# Mutations in an antibody Fv against a chemoreceptor zinc-binding domain

The starting design was an antibody Fv set against a mostly helical surface of a chemoreceptor zinc-binding domain-containing protein from Thiotrichales. All structures and outcomes were computed, and none was confirmed by experiment.

Target: MKKQAFFLQRINDHVQYLSKIKATLTRGGDFQGTHCQDCALGHWLYGKGAQEIKTLGKDAHQLFEQLIEPHEKFHEASQRALAHFQAGDELAQYRAMTDMHQLSNHLIRMLLALDRSALKHGQLA

Starting design: VH: EVQLVQSGAEVKKPGSSVKVSCKASGGIFIDYVYSWVRQAPGQGLEWMGGISPYRDKTNYAQKFQGRVTITADESTSTAYMELSSLRSEDTAVYYCARIYTRSLLTDSWGQGTLVTVSS VL: NFMLTQPHSVSESPGKTVTISCTRSSGSIGSSNLYWYQQRPGSAPTTVIYRDNQRPSGVPDRFSGSIDSSSNSASLTISGLKTEDEADYYCQSFRYVSLIEVFGGGTKLTVL

Backbone model:
């Protein structure tokens, strides 16, 4: 794992994904969303992340485990929002968007906490 | 090539324990979830529990909670399932299976281990 | 805690299409990953569908999987039915978060 800025890069990827969803929901377009395993954070969570995070201590490992469900639910909510938009069900669309934004805020706070944990371990060399 | 090889059949008495091994080959051991599933004669598939070595996480079906222990040994690429306090209704073929975490494909099943519990 | 309910048996003629259902008793069918396994007598199961509608390499495209939120169910559809498709079929739910799996009761497919 590239220790510097890795989690900040994952926040940037997340913000770009959210921007694509919002654009599609307001202006239309062909973005279909992605499955949670197929984004950059997903590749890490389902790939080598647990092995790599162990070098940052037990607090970081606990944050890693806590990321999995909200990340999965965020992608599911974004896909529900797109599906309801296509069906013209505005109430269901806005409920899915509310879920999506709440999960997004939670994910960003957790990734920032992981970034702080990674910096602390690098500073104590 | 066979990717999950299980230990051989066992005959056990009621009240004893059995420990079945599942040796993995191919792929990186910790990239998989190892699942234990049993099938009694003429019956369906029944999940017992699973382990993710790379997450240090184990979970069990409620029915087996307290009787089953699932472990993994990365150094030997082997997952284990131990079932205690055996009774005749535990007579079954015990399977391990593995789920590749990056795709969530269940890509391999072991050959099965027959455990017979009789007095 | 939930159950996955499948019909006990289905039958259909060669060349026809059969659909095997898998209905979830509580919670949304879409909240987990859905799998279909084929099991011939005396053999370990093999995966024919994973993650709702994905086919492993080597599984013919006449096997397809789908999810229906309105009936809270999943379906395995086999078109162009062949005699070698005669087997038991199990649906299974899996969530990576918890590692929990739930199997359906199984469906015996007979090809007449």
């Amino acid at each position: 794992m590239k220790k510097q800025a890795f989690f900040l890069q994952r926040i940037n990827d997340h913000v770009q994904y959210l921007s694509k969803i919002k654009a599609t929901l307001t202006r239309g377009g062909d973005f279909q969303g992605t499955h949670c395993q197929d984004c950059a954070l997903g590749h890490w969570l389902y790939g080598k992340g647990a092995q790599e995070i162990k070098t940052l201590g037990k607090d970081a490992h606990q944050l890693f485990e806590q990321l999995i469900e909200p990340h999965e639910k965020f992608h599911e909510a974004s896909q529900r929002a797109l599906a309801h938009f296509q069906a013209g069900d505005e109430l269901a669309q806005y409920r899915a968007m509310t879920d999506m934004h709440q999960l997004s805020n939670h994910l960003i706070r957790m990734l920032l906490a992981l970034d702080r944990s990674a910096l602390k371990h690098g500073q104590l060399a | 090539e066979v990717q999950l090889v299980q230990s051989g059949a066992e005959v056990k008495k009621p009240g004893s324990s059995v420990k079945v091994s599942c040796k993995a080959s191919g792929g990186i051991f910790i990239d998989y979830v190892y699942s234990w599933v049993r099938q009694a004669p003429g019956q369906g598939l029944e999940w017992m529990g699973g382990i993710s070595p790379y997450r240090d996480k184990t979970n069990y079906a409620q029915k087996f909670q307290g009787r089953v222990t699932i472990t993994a040994d990365e150094s030997t690429s082997t997952a284990y399932m131990e079932l205690s306090s055996l009774r005749s209704e535990d007579t079954a073929v015990y399977y391990c299976a593995r789920i590749y975490t990056r795709s969530l494909l269940t890509d391999s099943w072991g050959q099965g281990t027959l455990v017979t519990v009789s007095s | 805690n939930f159950m996955l309910t499948q019909p006990h048996s289905v039958s259909e003629s060669p060349g026809k299409t059969v659909t095997i259902s898998c209905t979830r008793s509580s919670g949304s069918i879409g909240s987990s990953n859905l799998y279909w396994y084929q099991q011939r007598p005396g053999s370990a199961p093999t995966t024919v569908i994973y993650r709702d509608n994905q086919r492993p390499s080597g599984v013919p495209d006449r096997f397809s999987g789908s999810i229906d939120s309105s009936s809270n169910s999943a379906s395995l559809t086999i078109s162009g039915l062949k005699t070698e498709d005669e087997a038991d079929y199990y649906c299974q739910s899996f969530r990576y978060v918890s590692l929990i799996e739930v199997f359906g009761g199984g469906t015996k497919l007979t090809v007449l």

With each chain numbered sequentially, the heavy chain lay over target Tyr46 to Gln51 and formed salt bridges with target Lys54 and Glu65. The light chain reached target His35, Gln37, Tyr46, Ile68, Glu69 and Glu72. Each step was compared with its parent, the best design so far.

## Step 1: heavy-chain Arg102Gly, light-chain Arg95Tyr

Heavy-chain Arg102 rested on target Gly47, and light-chain Arg95 formed salt bridges with target Glu69 and Glu72. In the modelled complex, the variant bound far less favorably than the parent and was dropped. It could not be placed reliably. Losing the salt bridges probably contributed, although neither mutation was isolated.

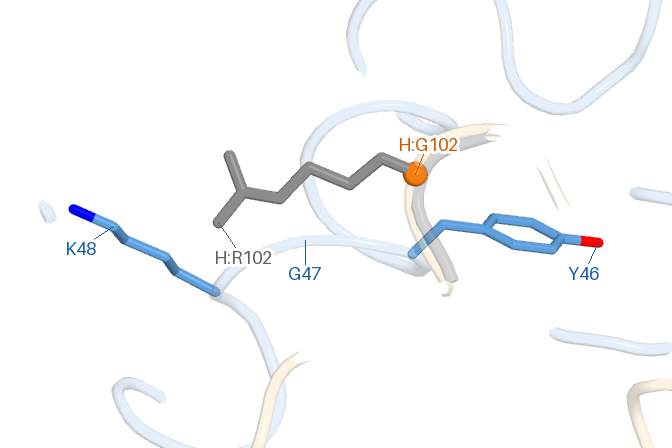
Heavy-chain Arg102Gly is overlaid on the parent's pose, with the old side chain gray, the new residue orange, and target Tyr46, Gly47 and Lys48 blue. Here and below, any dashes link polar atoms that lie close in one sampled model; the discussion ignores those that don't recur across predictions.

## Step 2: light-chain Arg95Lys

Lysine replaced the arginine paired with target Glu69 and Glu72. The variant was predicted to bind less strongly, so the parent stayed. Its placement was uncertain. Since the charge was conserved, arginine's reach or its broad hydrogen-bonding head may have mattered.

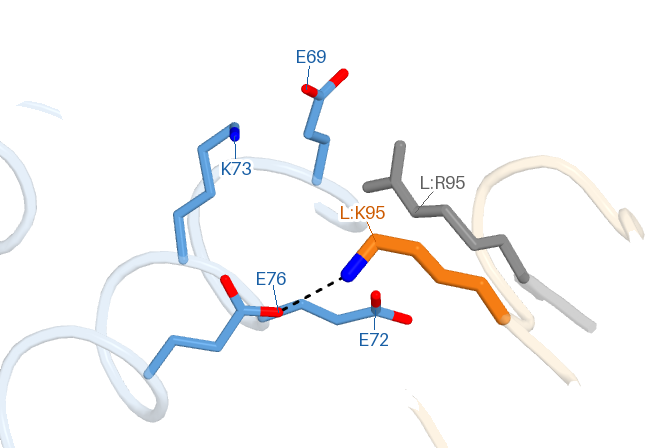
Light-chain Arg95Lys is shown with target Glu69, Glu72, Lys73 and Glu76.

## Step 3: heavy-chain Arg55Asn and Leu104Ser

Heavy-chain Arg55 paired with target Glu65 and touched Ile68, while heavy-chain Leu104 lay against target Gln37 and Tyr46. Applied to the parent, the mutations strongly disfavored predicted binding and were discarded. No dependable arrangement emerged, plausibly because short polar side chains gave up both a salt bridge and nonpolar contact.

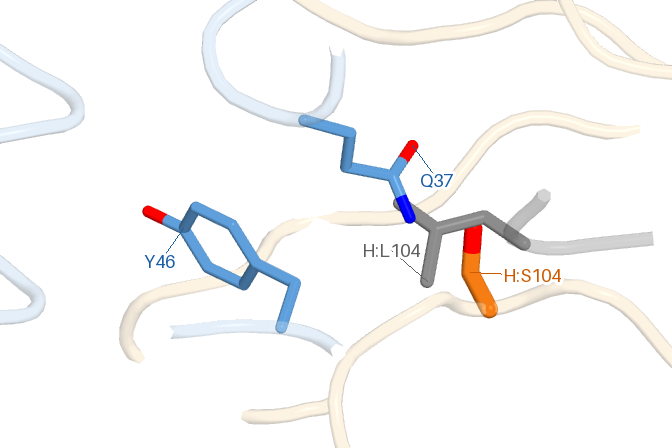
Heavy-chain Leu104Ser is shown with target Gln37 and Tyr46.

## Step 4: heavy-chain Tyr54Ile and Leu104Trp

Heavy-chain Tyr54 touched target Gly47 and Ala50 and hydrogen-bonded to the target Leu45 backbone; heavy-chain Leu104 met target Gln37 and Tyr46. On this prediction, the pair made binding stronger, and the variant became the parent.

The isoleucine sat against target Ala50 and Gln51, and the tryptophan kept leucine's partners, perhaps covering them more fully. Heavy-chain Arg102 reached target Lys48, and light-chain Asn33 hydrogen-bonded to target Gln37. Light-chain Tyr96 lost target Ile68, and light-chain Arg95 neared the like charge of target Lys73. Neither mutation could be credited alone.

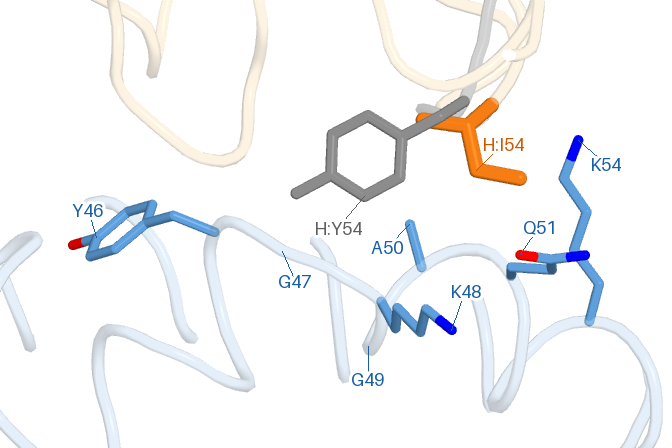
Heavy-chain Tyr54Ile is shown with target Tyr46 through Gln51 and Lys54.

## Step 5: light-chain Arg95Lys and Tyr96Met

Light-chain Arg95 paired with target Glu72, and light-chain Tyr96 leaned on target Tyr46. For this binder, the mutations hindered predicted binding and were not kept. The lysine bridged target Glu72 and Glu76, while the methionine met target Gln37, which heavy-chain Trp104 no longer touched. The salt bridges apparently did not make up for losing the arginine and the aromatic ring.

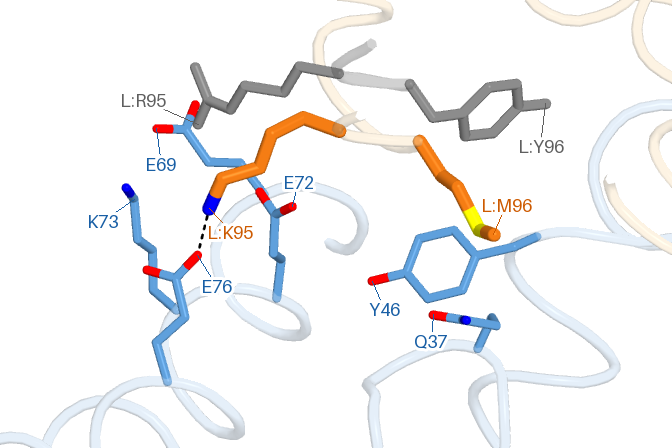
Light-chain Arg95Lys and Tyr96Met are shown with target Gln37, Tyr46, Glu72 and Glu76.

## Step 6: heavy-chain Ile54Phe and Arg55Asn

Heavy-chain Ile54 contacted target Ala50 and Gln51, and heavy-chain Arg55 engaged target Glu65 and Ile68. Introducing both mutations sharply lowered computed binding, leaving the parent in place. The variant had no well-defined position. Both variants carrying Arg55Asn fared badly, suggesting, without isolating, a role for its lost salt bridge.

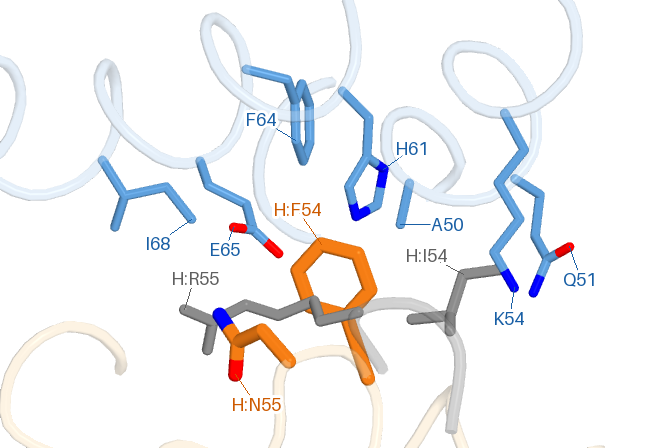
Heavy-chain Ile54Phe and Arg55Asn are shown with target Ala50, Gln51, Glu65 and Ile68.

## Step 7: heavy-chain Arg102Lys

The arginine lay against target Lys48, despite their like charges. In the modelled complex, the lysine variant bound far less favorably and was set aside. Its geometry was unresolved, and the parent's contacts did not explain so large a loss.

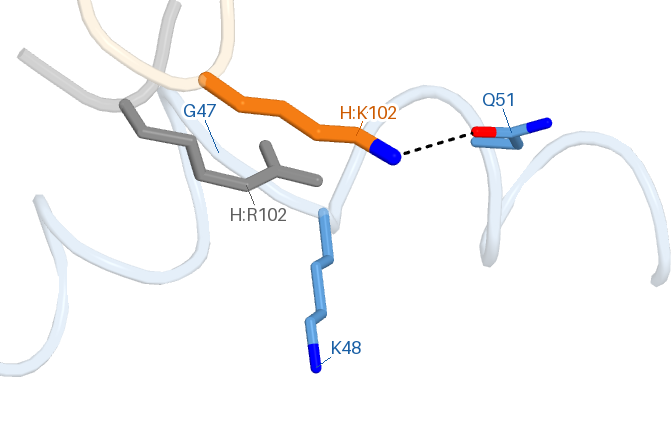
Heavy-chain Arg102Lys is shown with target Gly47, Lys48 and Gln51.

## Step 8: light-chain Asn33Tyr and Val97Asn

Light-chain Asn33 hydrogen-bonded to target Gln37, and light-chain Val97 touched target Ile68, Glu69 and Glu72. The variant was predicted to bind less strongly than the parent, which was retained.

The tyrosine covered target His35, Gln37 and Asp38, hydrogen-bonding to the last. The new asparagine kept valine's partners and hydrogen-bonded to target Glu72, while light-chain Arg95 gained a salt bridge to target Glu76. These added contacts did not explain the decline.

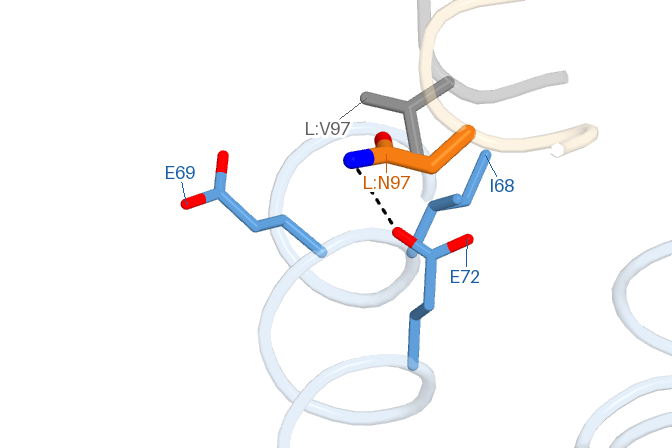
Light-chain Val97Asn is shown with target Ile68, Glu69 and Glu72.

## Step 9: heavy-chain Asp56Gln, light-chain Arg51Asn

Salt bridges joined heavy-chain Asp56 to target Lys54 and light-chain Arg51 to target Asp38. Applied to the parent, the mutations heavily disfavored modelled binding and were rejected. The Fv could not be positioned with confidence, suggesting that at least one of these charge pairs helped anchor it.

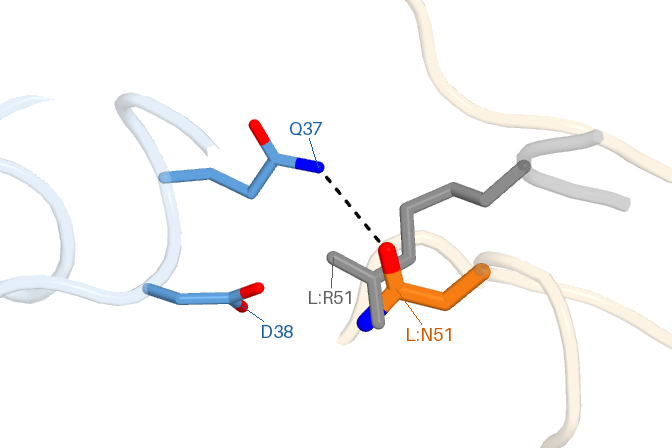
Light-chain Arg51Asn is shown with target Gln37 and Asp38.

## Step 10: heavy-chain Thr101Val, light-chain Arg95His

Heavy-chain Thr101 only grazed target Tyr46 and Gly47, while light-chain Arg95 paired with target Glu72. On this prediction, the pair made binding much weaker, and the parent stood. No reliable complex resulted. Histidine, shorter and mostly neutral, probably suited the acidic patch poorly, though the valine may have contributed.

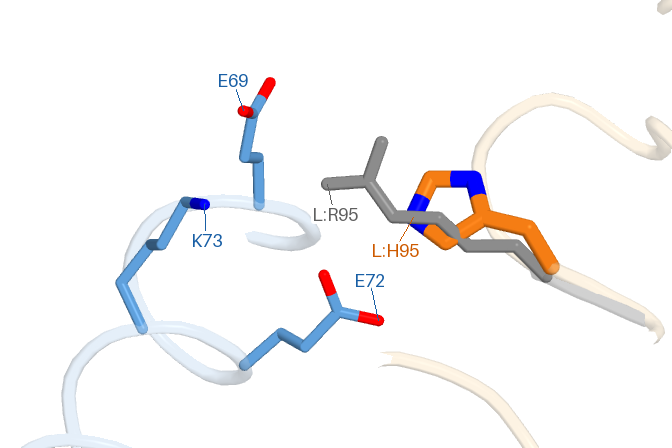
Light-chain Arg95His is overlaid on the parent's pose beside target Glu69, Glu72 and Lys73.

## Step 11: light-chain Val97Ser

The valine sat against target Ile68, Glu69 and Glu72. For this binder, serine greatly helped predicted binding, and the variant became the parent.

Serine kept those neighbors and made side-chain and backbone hydrogen bonds to target Glu72. Light-chain Arg95 cleared target Lys73 and bridged to target Glu76, which light-chain Ser31 now touched, and light-chain Tyr96 regained target Ile68. A small polar residue probably let the loop settle against the acidic helix. Asparagine had also bonded to target Glu72, but was bulkier and came with another mutation.

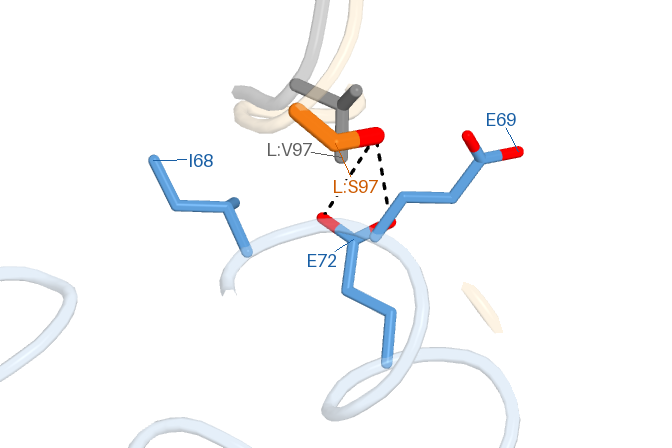
Light-chain Val97Ser is shown with target Ile68, Glu69 and Glu72.

## Step 12: heavy-chain Ile30Ala

The isoleucine made only glancing contact with target Gln51. Introducing alanine left computed binding about the same, and the parent was kept. Alanine made no consistent target contact, suggesting a peripheral position.

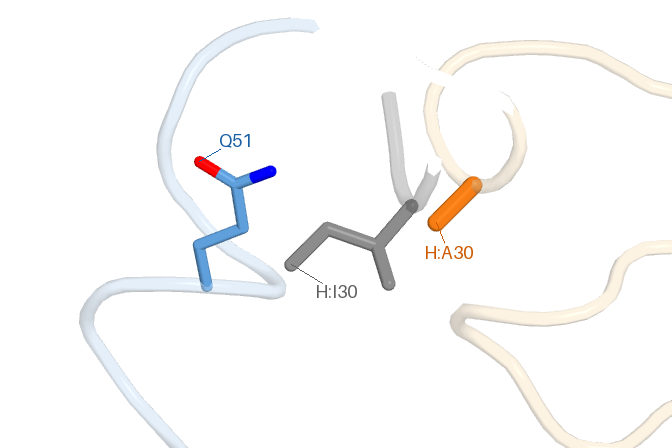
Heavy-chain Ile30Ala is shown with target Gln51.

## Step 13: light-chain Arg95Ser

The arginine formed salt bridges with target Glu72 and Glu76. In the modelled complex, the serine variant bound far less favorably and was dropped. It lacked a trustworthy placement, probably because a short, neutral side chain could not bridge the glutamates.

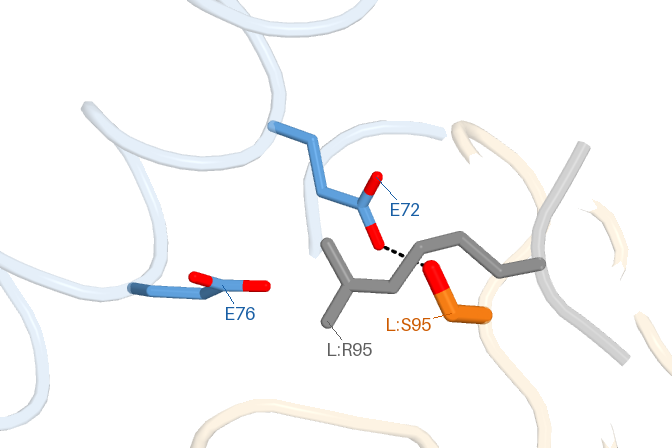
Light-chain Arg95Ser is shown with target Glu72 and Glu76.

## Step 14: light-chain Tyr96Lys

The tyrosine lay against target Tyr46 and Ile68. The variant was predicted to bind far less strongly and was not carried forward. Its orientation remained unclear. A flexible, charged side chain was probably a poor substitute for a ring on this largely nonpolar patch.

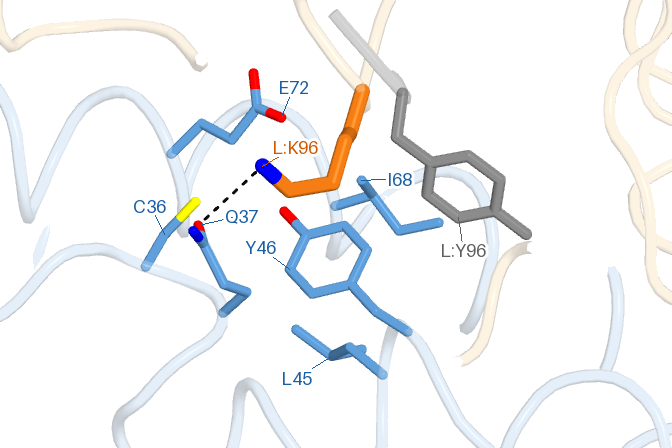
Light-chain Tyr96Lys is shown with target Gln37, Tyr46, Ile68 and Glu72.

## Step 15: light-chain Ser31Asp and Tyr96Phe

Light-chain Ser31 touched target Glu76, and light-chain Tyr96 contacted target Tyr46 and Ile68. Applied to the parent, the mutations favored predicted binding and were kept.

The aspartate formed a salt bridge with target Arg80, although it lay near the like charge of target Glu76. Phenylalanine preserved the ring contacts and added a backbone hydrogen bond to target Glu72. Heavy-chain Trp104 extended onto target His35 and Cys36, and heavy-chain Thr101 hydrogen-bonded to the target Tyr46 backbone. Heavy-chain Ile54 and Arg102 stopped leaning on target Lys54 and Lys48, respectively, and light-chain Asn33 lost its bond to target Gln37. The new charge pair and broader packing may explain the gain, but neither mutation was tested alone.

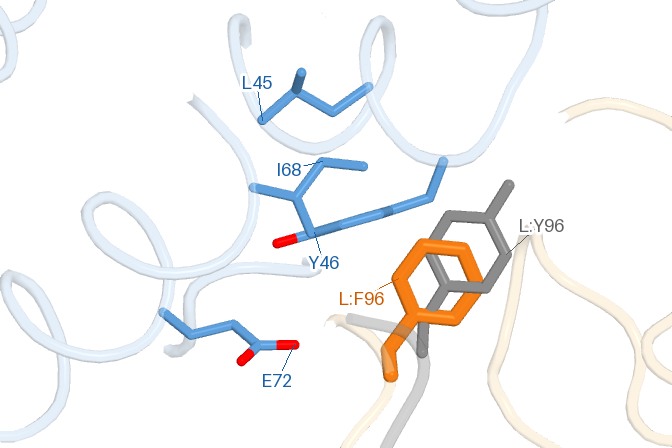
Light-chain Tyr96Phe is shown with target Leu45, Tyr46, Ile68 and Glu72.

## The resulting design and the target's preferences

The best design carried heavy-chain Tyr54Ile and Leu104Trp with light-chain Ser31Asp, Tyr96Phe and Val97Ser. It was predicted to bind far better than the start, through a confidently modelled interface.

Final design: VH: EVQLVQSGAEVKKPGSSVKVSCKASGGIFIDYVYSWVRQAPGQGLEWMGGISPIRDKTNYAQKFQGRVTITADESTSTAYMELSSLRSEDTAVYYCARIYTRSWLTDSWGQGTLVTVSS VL: NFMLTQPHSVSESPGKTVTISCTRSSGSIGDSNLYWYQQRPGSAPTTVIYRDNQRPSGVPDRFSGSIDSSSNSASLTISGLKTEDEADYYCQSFRFSSLIEVFGGGTKLTVL

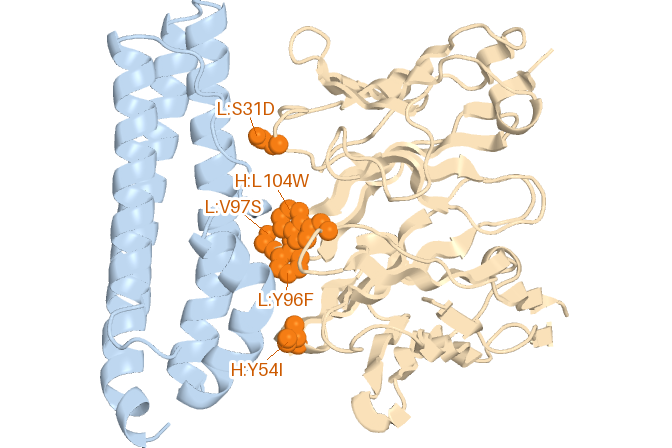
The whole final complex is shown with the target pale blue, the binder pale orange and the mutated side chains as orange spheres.

The predictions most clearly favored three neighboring light-chain residues: arginine at 95 facing target Glu72 and Glu76, an aromatic ring at 96 against target Tyr46 and Ile68, and a small hydrogen-bonding serine at 97 beside target Glu72. They also favored arginine at heavy-chain 102, whereas heavy-chain 30 tolerated trimming.

Paired mutations gave less direct support for nonpolar contact from heavy-chain Ile54 and Trp104. The same held for complementary charges: heavy-chain Arg55 and Asp56 opposite target Glu65 and Lys54, and light-chain Asp31 and Arg51 opposite target Arg80 and Asp38. The predictions argued against neutralizing salt bridges, substituting lysine at light-chain 95 or 96 or heavy-chain 102, and assuming that extra contacts alone improve a design.